Target sequence: MYDDSSGRIVAGLRDWIAGAAPGARLPSSRELVTRYGASPVTVQKALRTLVAQGAVETRPGVGAFVRAVRVARPNDHGWQTAALGP

Starting binder sequence: SMLEKMRRVFKEILENISPEIRERIKKEAEEALESDKKKAQIFVLLDLLDYGINPELIDFLEKFENAKSPAERLMLRQAISFIVELVEEIENQ

A model of the two together, with the target as the first chain:
Amino acid sequence: MYDDSSGRIVAGLRDWIAGAAPGARLPSSRELVTRYGASPVTVQKALRTLVAQGAVETRPGVGAFVRAVRVARPNDHGWQTAALGP
Amino acid sequence: SMLEKMRRVFKEILENISPEIRERIKKEAEEALESDKKKAQIFVLLDLLDYGINPELIDFLEKFENAKSPAERLMLRQAISFIVELVEEIENQ
């Protein structure tokens, strides 16, 4: 019933996350405001929802990232944790 | 007070980001103060949130993203000026 603008952003970012590398940095909130034509508060609510759903991990002082699913492959290029680092 | 709380929140976020990011945010804040455009000032706060999601900052943003009165605009300007001051304080330590 409610037209939840943050829900639209959540859906769009989940699609983006599905195509992104594990541990990839999310677009900035400023970029999301522009891309979705949404208020800063609406963007922040959407990001909070994605964190609660486990799709996004925040690292204080660093930013917001696609939550890495560690499906480890032996010898896969040598730096699995760097994708989650600062 | 609300401004005292915001200064504490800003300090916490600013202390935990890289010097390069801190300097960029300081420059954005200086430019937003110089232009005195509300939208630019709000975007400085949004940039901070990218580095530290904080309920008090989100509440402040919600209260001031549509600031209209002179008192509201003054409080927003004062919050942005704290960011400049804090970056200088941190980088002088």
């Amino acid at each position: 019933m409610y037209d939840d603008s943050s829900g639209r952003i959540v859906a769009g970012l989940r699609d983006w996350i599905a195509g992104a590398a594990p541990g990839a940095r999310l677009p900035s909130s400023r970029e999301l405001v522009t891309r979705y034509g949404a208020s800063p508060v609406t963007v922040q609510k959407a990001l909070r929802t994605l964190v609660a759903q486990g799709a996004v991990e925040t690292r204080p002082g660093v930013g917001a990232f696609v939550r890495a699913v560690r499906v480890a492959r032996p010898n896969d290029h040598g730096w699995q944790t760097a994708a989650l680092g600062p | 007070s609300m401004l005292e709380k915001m200064r504490r929140v800003f300090k916490e976020i600013l202390e935990n980001i890289s010097p390069e990011i801190r300097e960029r945010i300081k420059k954005e804040a200086e430019e937003a103060l110089e232009s005195d455009k509300k939208k630019a000032q709000i975007f400085v706060l949004l940039d901070l949130l990218d580095y530290g999601i904080n309920p008090e900052l989100i509440d402040f943003l919600e209260k001031f993203e549509n600031a209209k009165s002179p008192a509201e605009r003054l409080m927003l300007r004062q919050a942005i000026s704290f960011i400049v001051e804090l970056v200088e304080e941190i980088e002088n330590q």

The target is a winged helix-turn-helix protein from Actinomycetes, and the binder is a 93-residue helical miniprotein. The site spans the target's helical face around Ser29, Arg30, Pro40, Val41 and Gln44, and the neighboring strands and loop from Thr58 to Ala64. The binder meets it mainly through helices 3 and 4. All structures and binding changes here are computed, and none is measured.

## Design 1

Predicted affinity following L3P+F43Y+N54D+P55E turns out higher than that of the starting binder. Glu55, in helix 4, forms a salt bridge with target Arg48, which the proline only grazed. Tyr43, in helix 3, keeps the ring against target Arg30 and trades Val33 for Pro40. Positions 3 and 54 make no stable contact. The new charge pair plausibly helps, though no substitution is tested alone. This becomes the parent sequence.

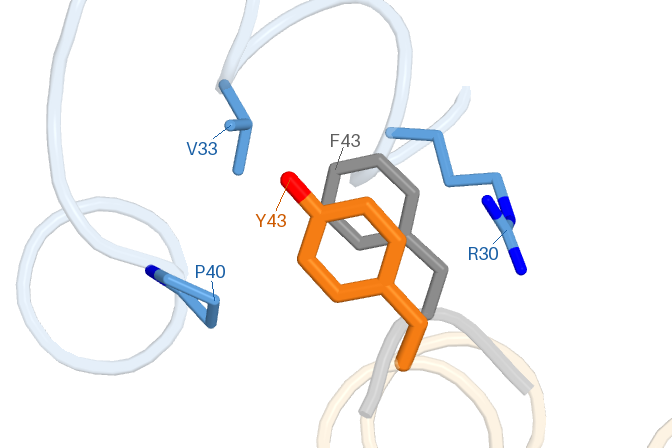
F43Y beside target Arg30, Val33 and Pro40, with the old side chain gray, the new one orange and the target blue. Each close-up shows one of several predicted models, with close polar atoms joined by dashes; the description keeps to bonds found in a majority of the models.

## Design 2

Modelled affinity after I42V+Y43L+D47P+D50L stands far below that of the parent sequence. No reliable pose emerges. In the parent, these helix 3 residues cover target Pro40, pair with Arg30 and hydrogen-bond to Ser29. The substitutions remove both carboxylates and put a proline inside the helix, so several causes are possible.

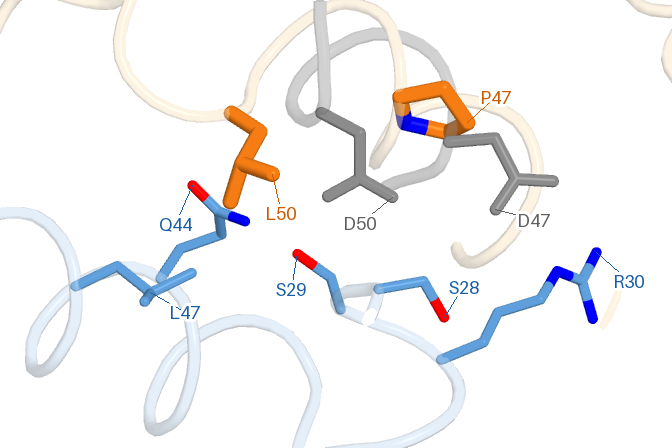
D50L and D47P, laid onto the parent's pose, near target Ser28, Ser29 and Arg30.

## Design 3

For I17M, the predicted binding verdict is favorable. This binder loop residue rests against target Gly61 both before and after. Flexible methionine may fit the target's loop more easily than branched isoleucine, but the contacts do not explain the gain. Met17 joins the parent sequence.

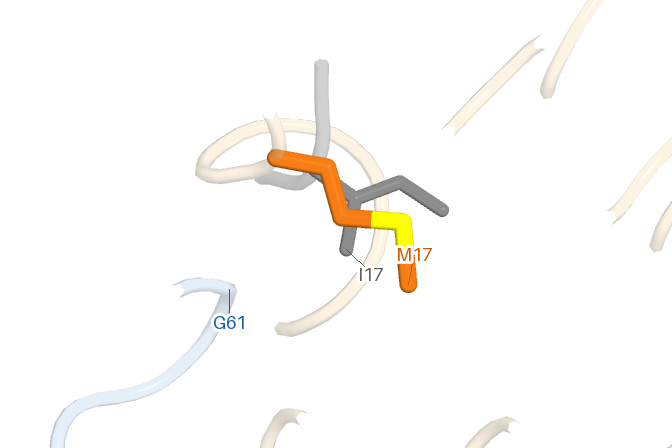
I17M next to target Gly61.

## Design 4

Computed affinity following N16Q+Y43D+E65G turns out much lower. Gln16 preserves the contact with target Pro60. Asp43 still touches Arg30 but leaves Pro40, and Gly65 gives up Val41. Binder Ile58 and Leu61 also lose contacts, suggesting that removing the ring and placing glycine in helix 4 loosens the surrounding interface.

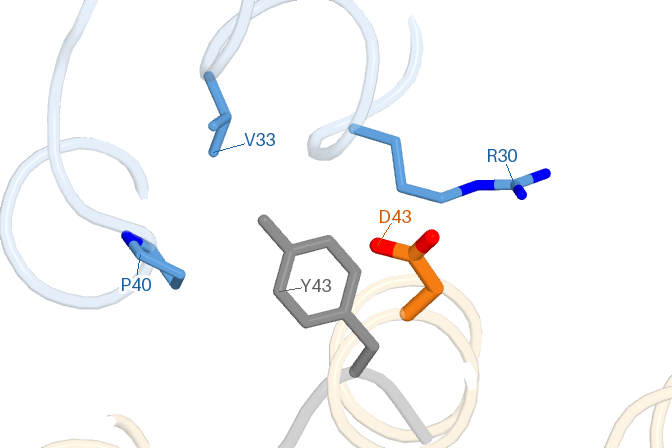
Y43D with target Arg30, Val33 and Pro40.

## Design 5

After E28D+L49A+L61K+N66H, predicted affinity falls well below the parent's. The shorter Asp28, in helix 2, loses the salt bridge to target Arg30, and Ala49 hardly reaches Gln44. Lys61 keeps Gln44 but leaves Pro40 and Val41, a nonpolar patch poorly suited to a charge. Position 66 makes no lasting contact either way. Lost hydrophobic packing is a likely cause.

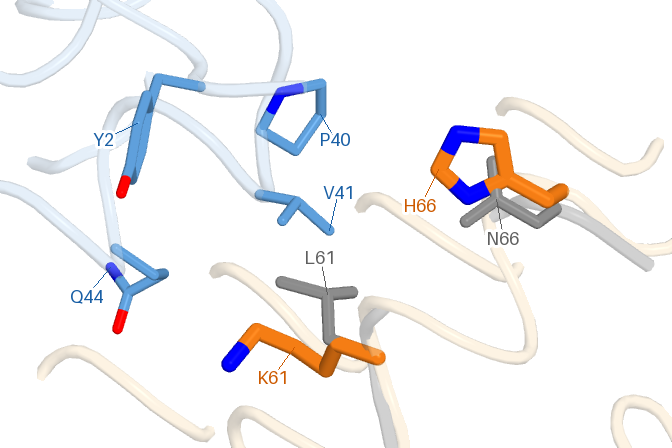
L61K and N66H with target Tyr2, Pro40, Val41 and Gln44.

## Design 6

Looking at D50L+L61T+E62R, the computed verdict is strongly unfavorable. The model cannot place the binder with confidence. Leucine cannot replace Asp50's hydrogen bonds to target Ser29, and threonine offers Pro40 and Val41 less nonpolar surface than Leu61. Arg62 puts a positive charge where the parent's glutamate pairs with target Lys45. Any of these could contribute.

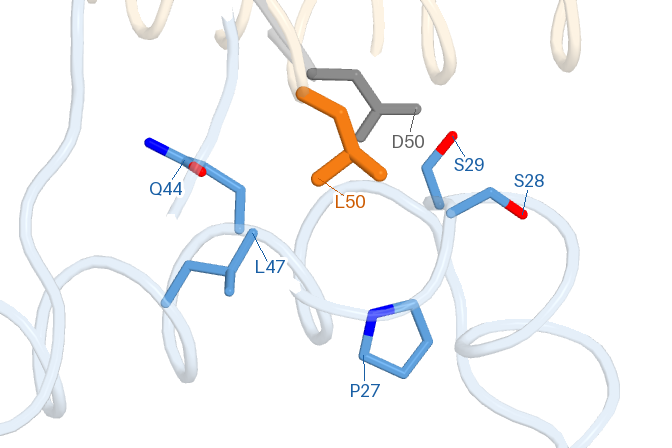
D50L near target Ser28, Ser29 and Gln44.

## Design 7

Expected affinity following I53L is essentially unchanged. In the loop between helices 3 and 4, leucine keeps the contact with target Thr58 and adds Val51, while binder Met17 parts from Gly61. Either aliphatic side chain seems acceptable, and the parent retains isoleucine.

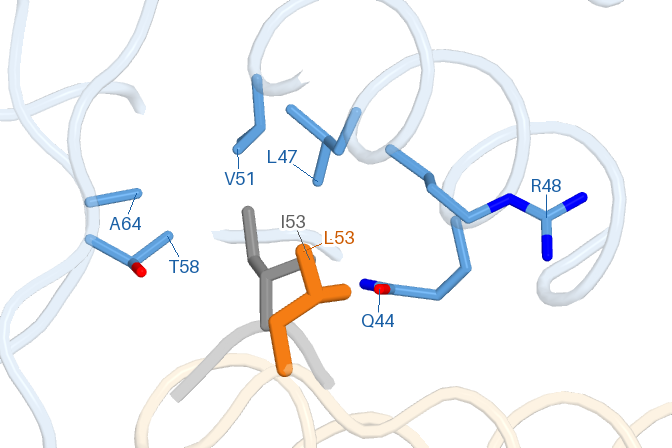
I53L among target Arg48, Val51 and Thr58.

## Design 8

Predicted affinity after D50Y stands far below the parent's. Asp50 hydrogen-bonds to both the side chain and backbone of target Ser29. Tyrosine abandons these, bonding instead to Arg25 and the Leu26 backbone and lying against Ser28, Gly63 and Ala64. Binder Met17 and Ile58 lose contacts too. This single substitution suggests that a bulky ring, even with new partners, cannot replace the compact carboxylate.

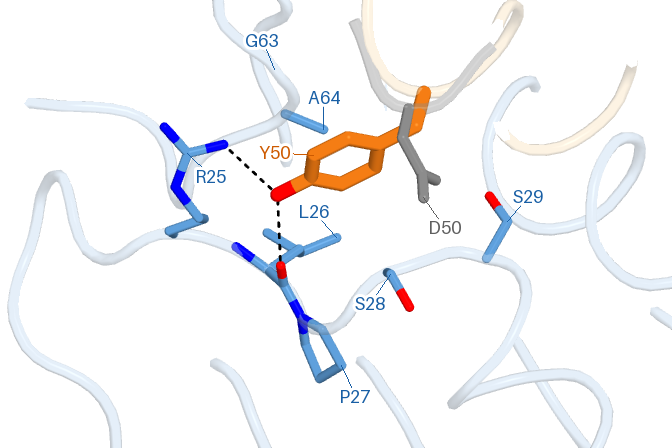
D50Y with target Arg25, Leu26, Ser28, Ser29, Gly63 and Ala64.

## Design 9

For L46F, the modelled binding verdict is sharply unfavorable. Leu46 sits at the center of the interface, against target Ser29, Arg30, Pro40 and Gln44. Phenylalanine keeps these and reaches Val33 and Val43, but binder Ile42 loses Pro40. The ring probably crowds a space that leucine already fills, so touching more residues need not mean a better fit.

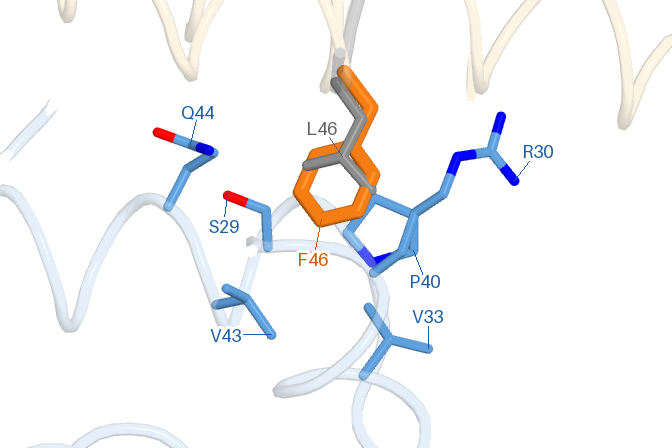
L46F surrounded by target Ser29, Arg30, Val33, Pro40, Val43 and Gln44.

## Design 10

Predicted affinity following L49E+I53S+E55P+L61Q turns out far lower. The complex has no dependable arrangement. Three aliphatic residues that covered target Gln44, Thr58, Pro40 and Val41 become polar, and Pro55 cannot pair with Arg48. The binder likely loses too much of its hydrophobic face.

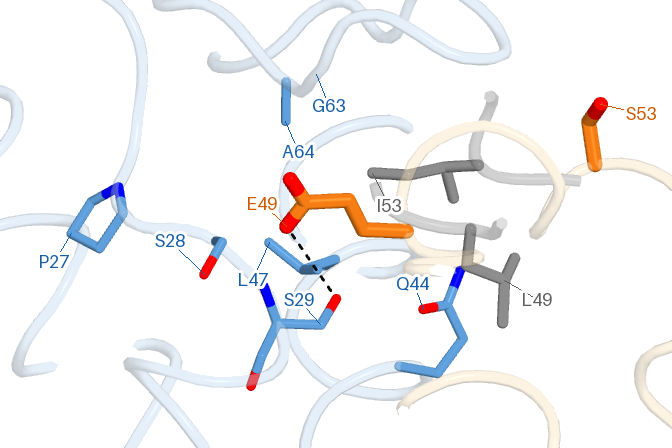
L49E and I53S near target Ser29, Gln44, Leu47 and Ala64.

## Design 11

Computed affinity after D47N+D59N+L61I lies far beneath the parent's. Neutral Asn47 loses the salt bridge to target Arg30. Ile61 holds Pro40 but loses Val41 and Gln44, while position 59 has no stable partner before or after. Binder Glu28 also releases Arg30, and Ile42 and Tyr43 leave Pro40. Charge at 47 and shape at 61 may both matter, even in such conservative swaps.

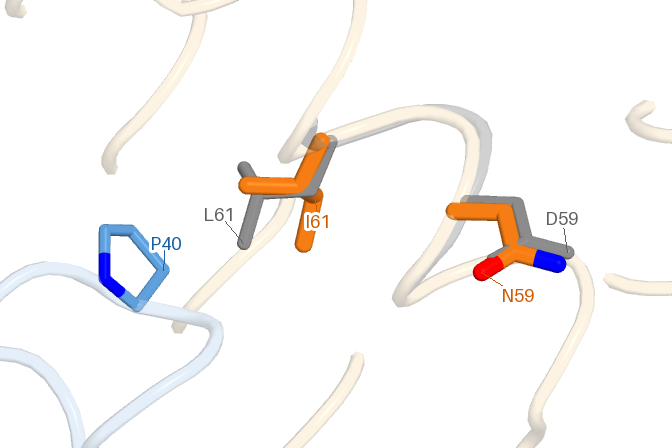
L61I and D59N with target Pro40, the parent binder laid onto the new pose.

## Design 12

Looking at Y43F+Y51V+E62M, the predicted verdict is heavily unfavorable. The binder's placement becomes uncertain. In the parent, Tyr51 of helix 3 lies over target Gly61 and Val62 and makes a backbone hydrogen bond to Gly61. Valine covers less surface and favors helices less, and Met62 cannot pair with target Lys45. These are likelier causes than Phe43, which the starting binder accommodates.

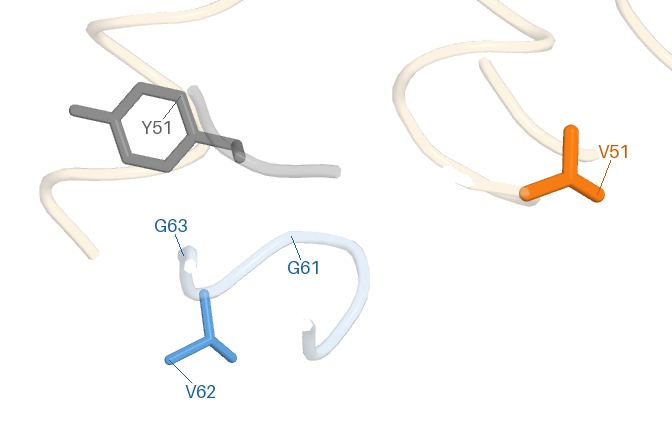
Y51V, laid onto the parent's pose, beside target Gly61, Val62 and Gly63.

## Design 13

Modelled affinity following K63I remains about the same. Neither side chain at this helix 4 position engages the target, consistent with the neutral result. The parent keeps lysine.

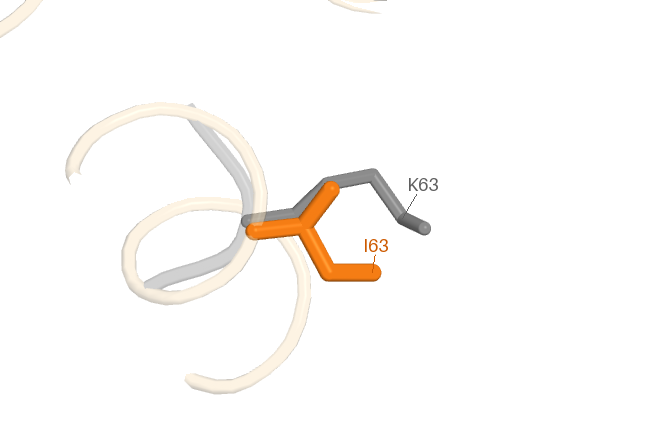
K63I, with no target residue close enough to draw.

## Design 14

Expected affinity after D47L+Y51F+E62D+E65R stands far below that of the parent sequence. No trustworthy pose is found. Leu47 removes the charge facing target Arg30, Phe51 drops a hydroxyl, Asp62 shortens the reach toward Lys45, and Arg65 reverses a charge beside Val41. Weaker pairing with the basic target face is a plausible explanation.

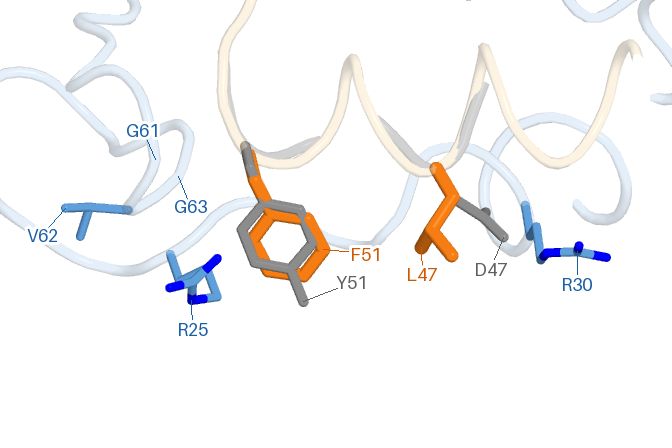
Y51F and D47L, laid onto the parent's pose, near target Arg30, Gly61 and Val62.

## Design 15

For D50F+I53L+E55Q, the computed binding verdict is very unfavorable. Phe50 leaves target Ser29 for Arg25, Gly63 and Ala64, much as tyrosine does. Leu53 touches Arg48 and Thr58, and uncharged Gln55 hydrogen-bonds to Arg48. Since I53L is neutral alone and D50Y is damaging alone, losing Asp50 is the likeliest cause.

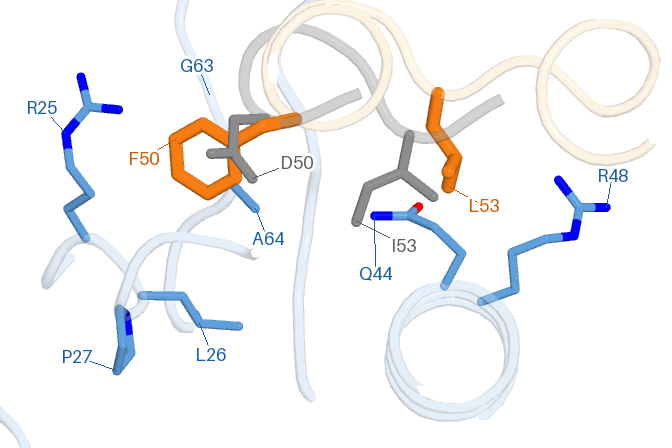
D50F and I53L with target Arg25, Arg48, Gly63 and Ala64.

## Design 16

Predicted affinity following E28S+I53L+K63I turns out higher. Ser28 gives up the salt bridge to target Arg30, which binder Asp47 still engages. Leu53 again adds Val51 as Met17 leaves Gly61, and Ile63 makes no stable contact. I53L and K63I are each neutral alone, pointing to E28S or the combination, but the contacts do not explain the gain. All three are kept.

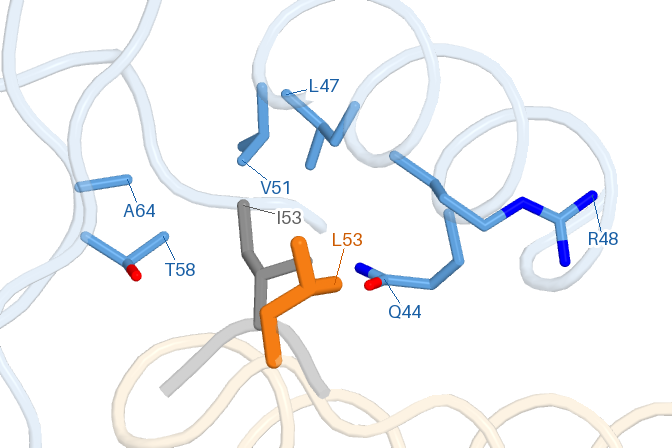
I53L with target Arg48, Val51 and Thr58.

## The final sequence and the target's preferences

Design 16 is the best overall, with a confidently modelled interface and predicted binding far better than at the start. It carries L3P+I17M+E28S+F43Y+I53L+N54D+P55E+K63I.

Final binder sequence: SMPEKMRRVFKEILENMSPEIRERIKKSAEEALESDKKKAQIYVLLDLLDYGLDEELIDFLEIFENAKSPAERLMLRQAISFIVELVEEIENQ

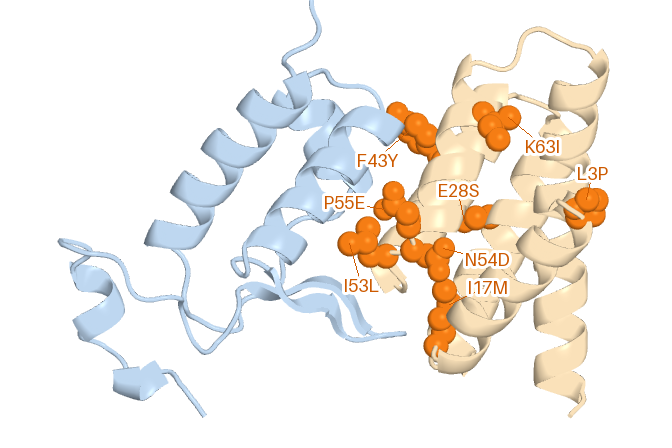
The final complex, with the target pale blue, the binder pale orange and side chains that differ from the start as orange spheres.

The predictions favor a closely fitted hydrophobic center bordered by acidic residues. The clearest evidence is for binder Asp50, hydrogen-bonded to target Ser29, and Leu46, between Ser29, Arg30, Pro40 and Gln44. An aromatic replacement at either position is strongly disfavored.

The remaining preferences rest mostly on combined substitutions. On the binder, they favor Leu61 against target Pro40 and Val41, Leu49 against Gln44, and leucine or isoleucine at 53 near Thr58. Aromatic rings suit position 43, beside target Arg30 and Pro40, and position 51, over Gly61 and Val62. Binder Asp47, Glu55 and Glu62 complement target Arg30, Arg48 and Lys45 respectively, while Glu65 hydrogen-bonds to Ser39 and the Val41 backbone. The salt bridge from binder position 28 appears dispensable, and position 63 tolerates change.

The predictions argue against extra bulk at the center, polar or smaller replacements for the interface leucines, neutralizing or reversing the acidic residues that face the target from helices 3 and 4, and proline or glycine in the middle of those helices.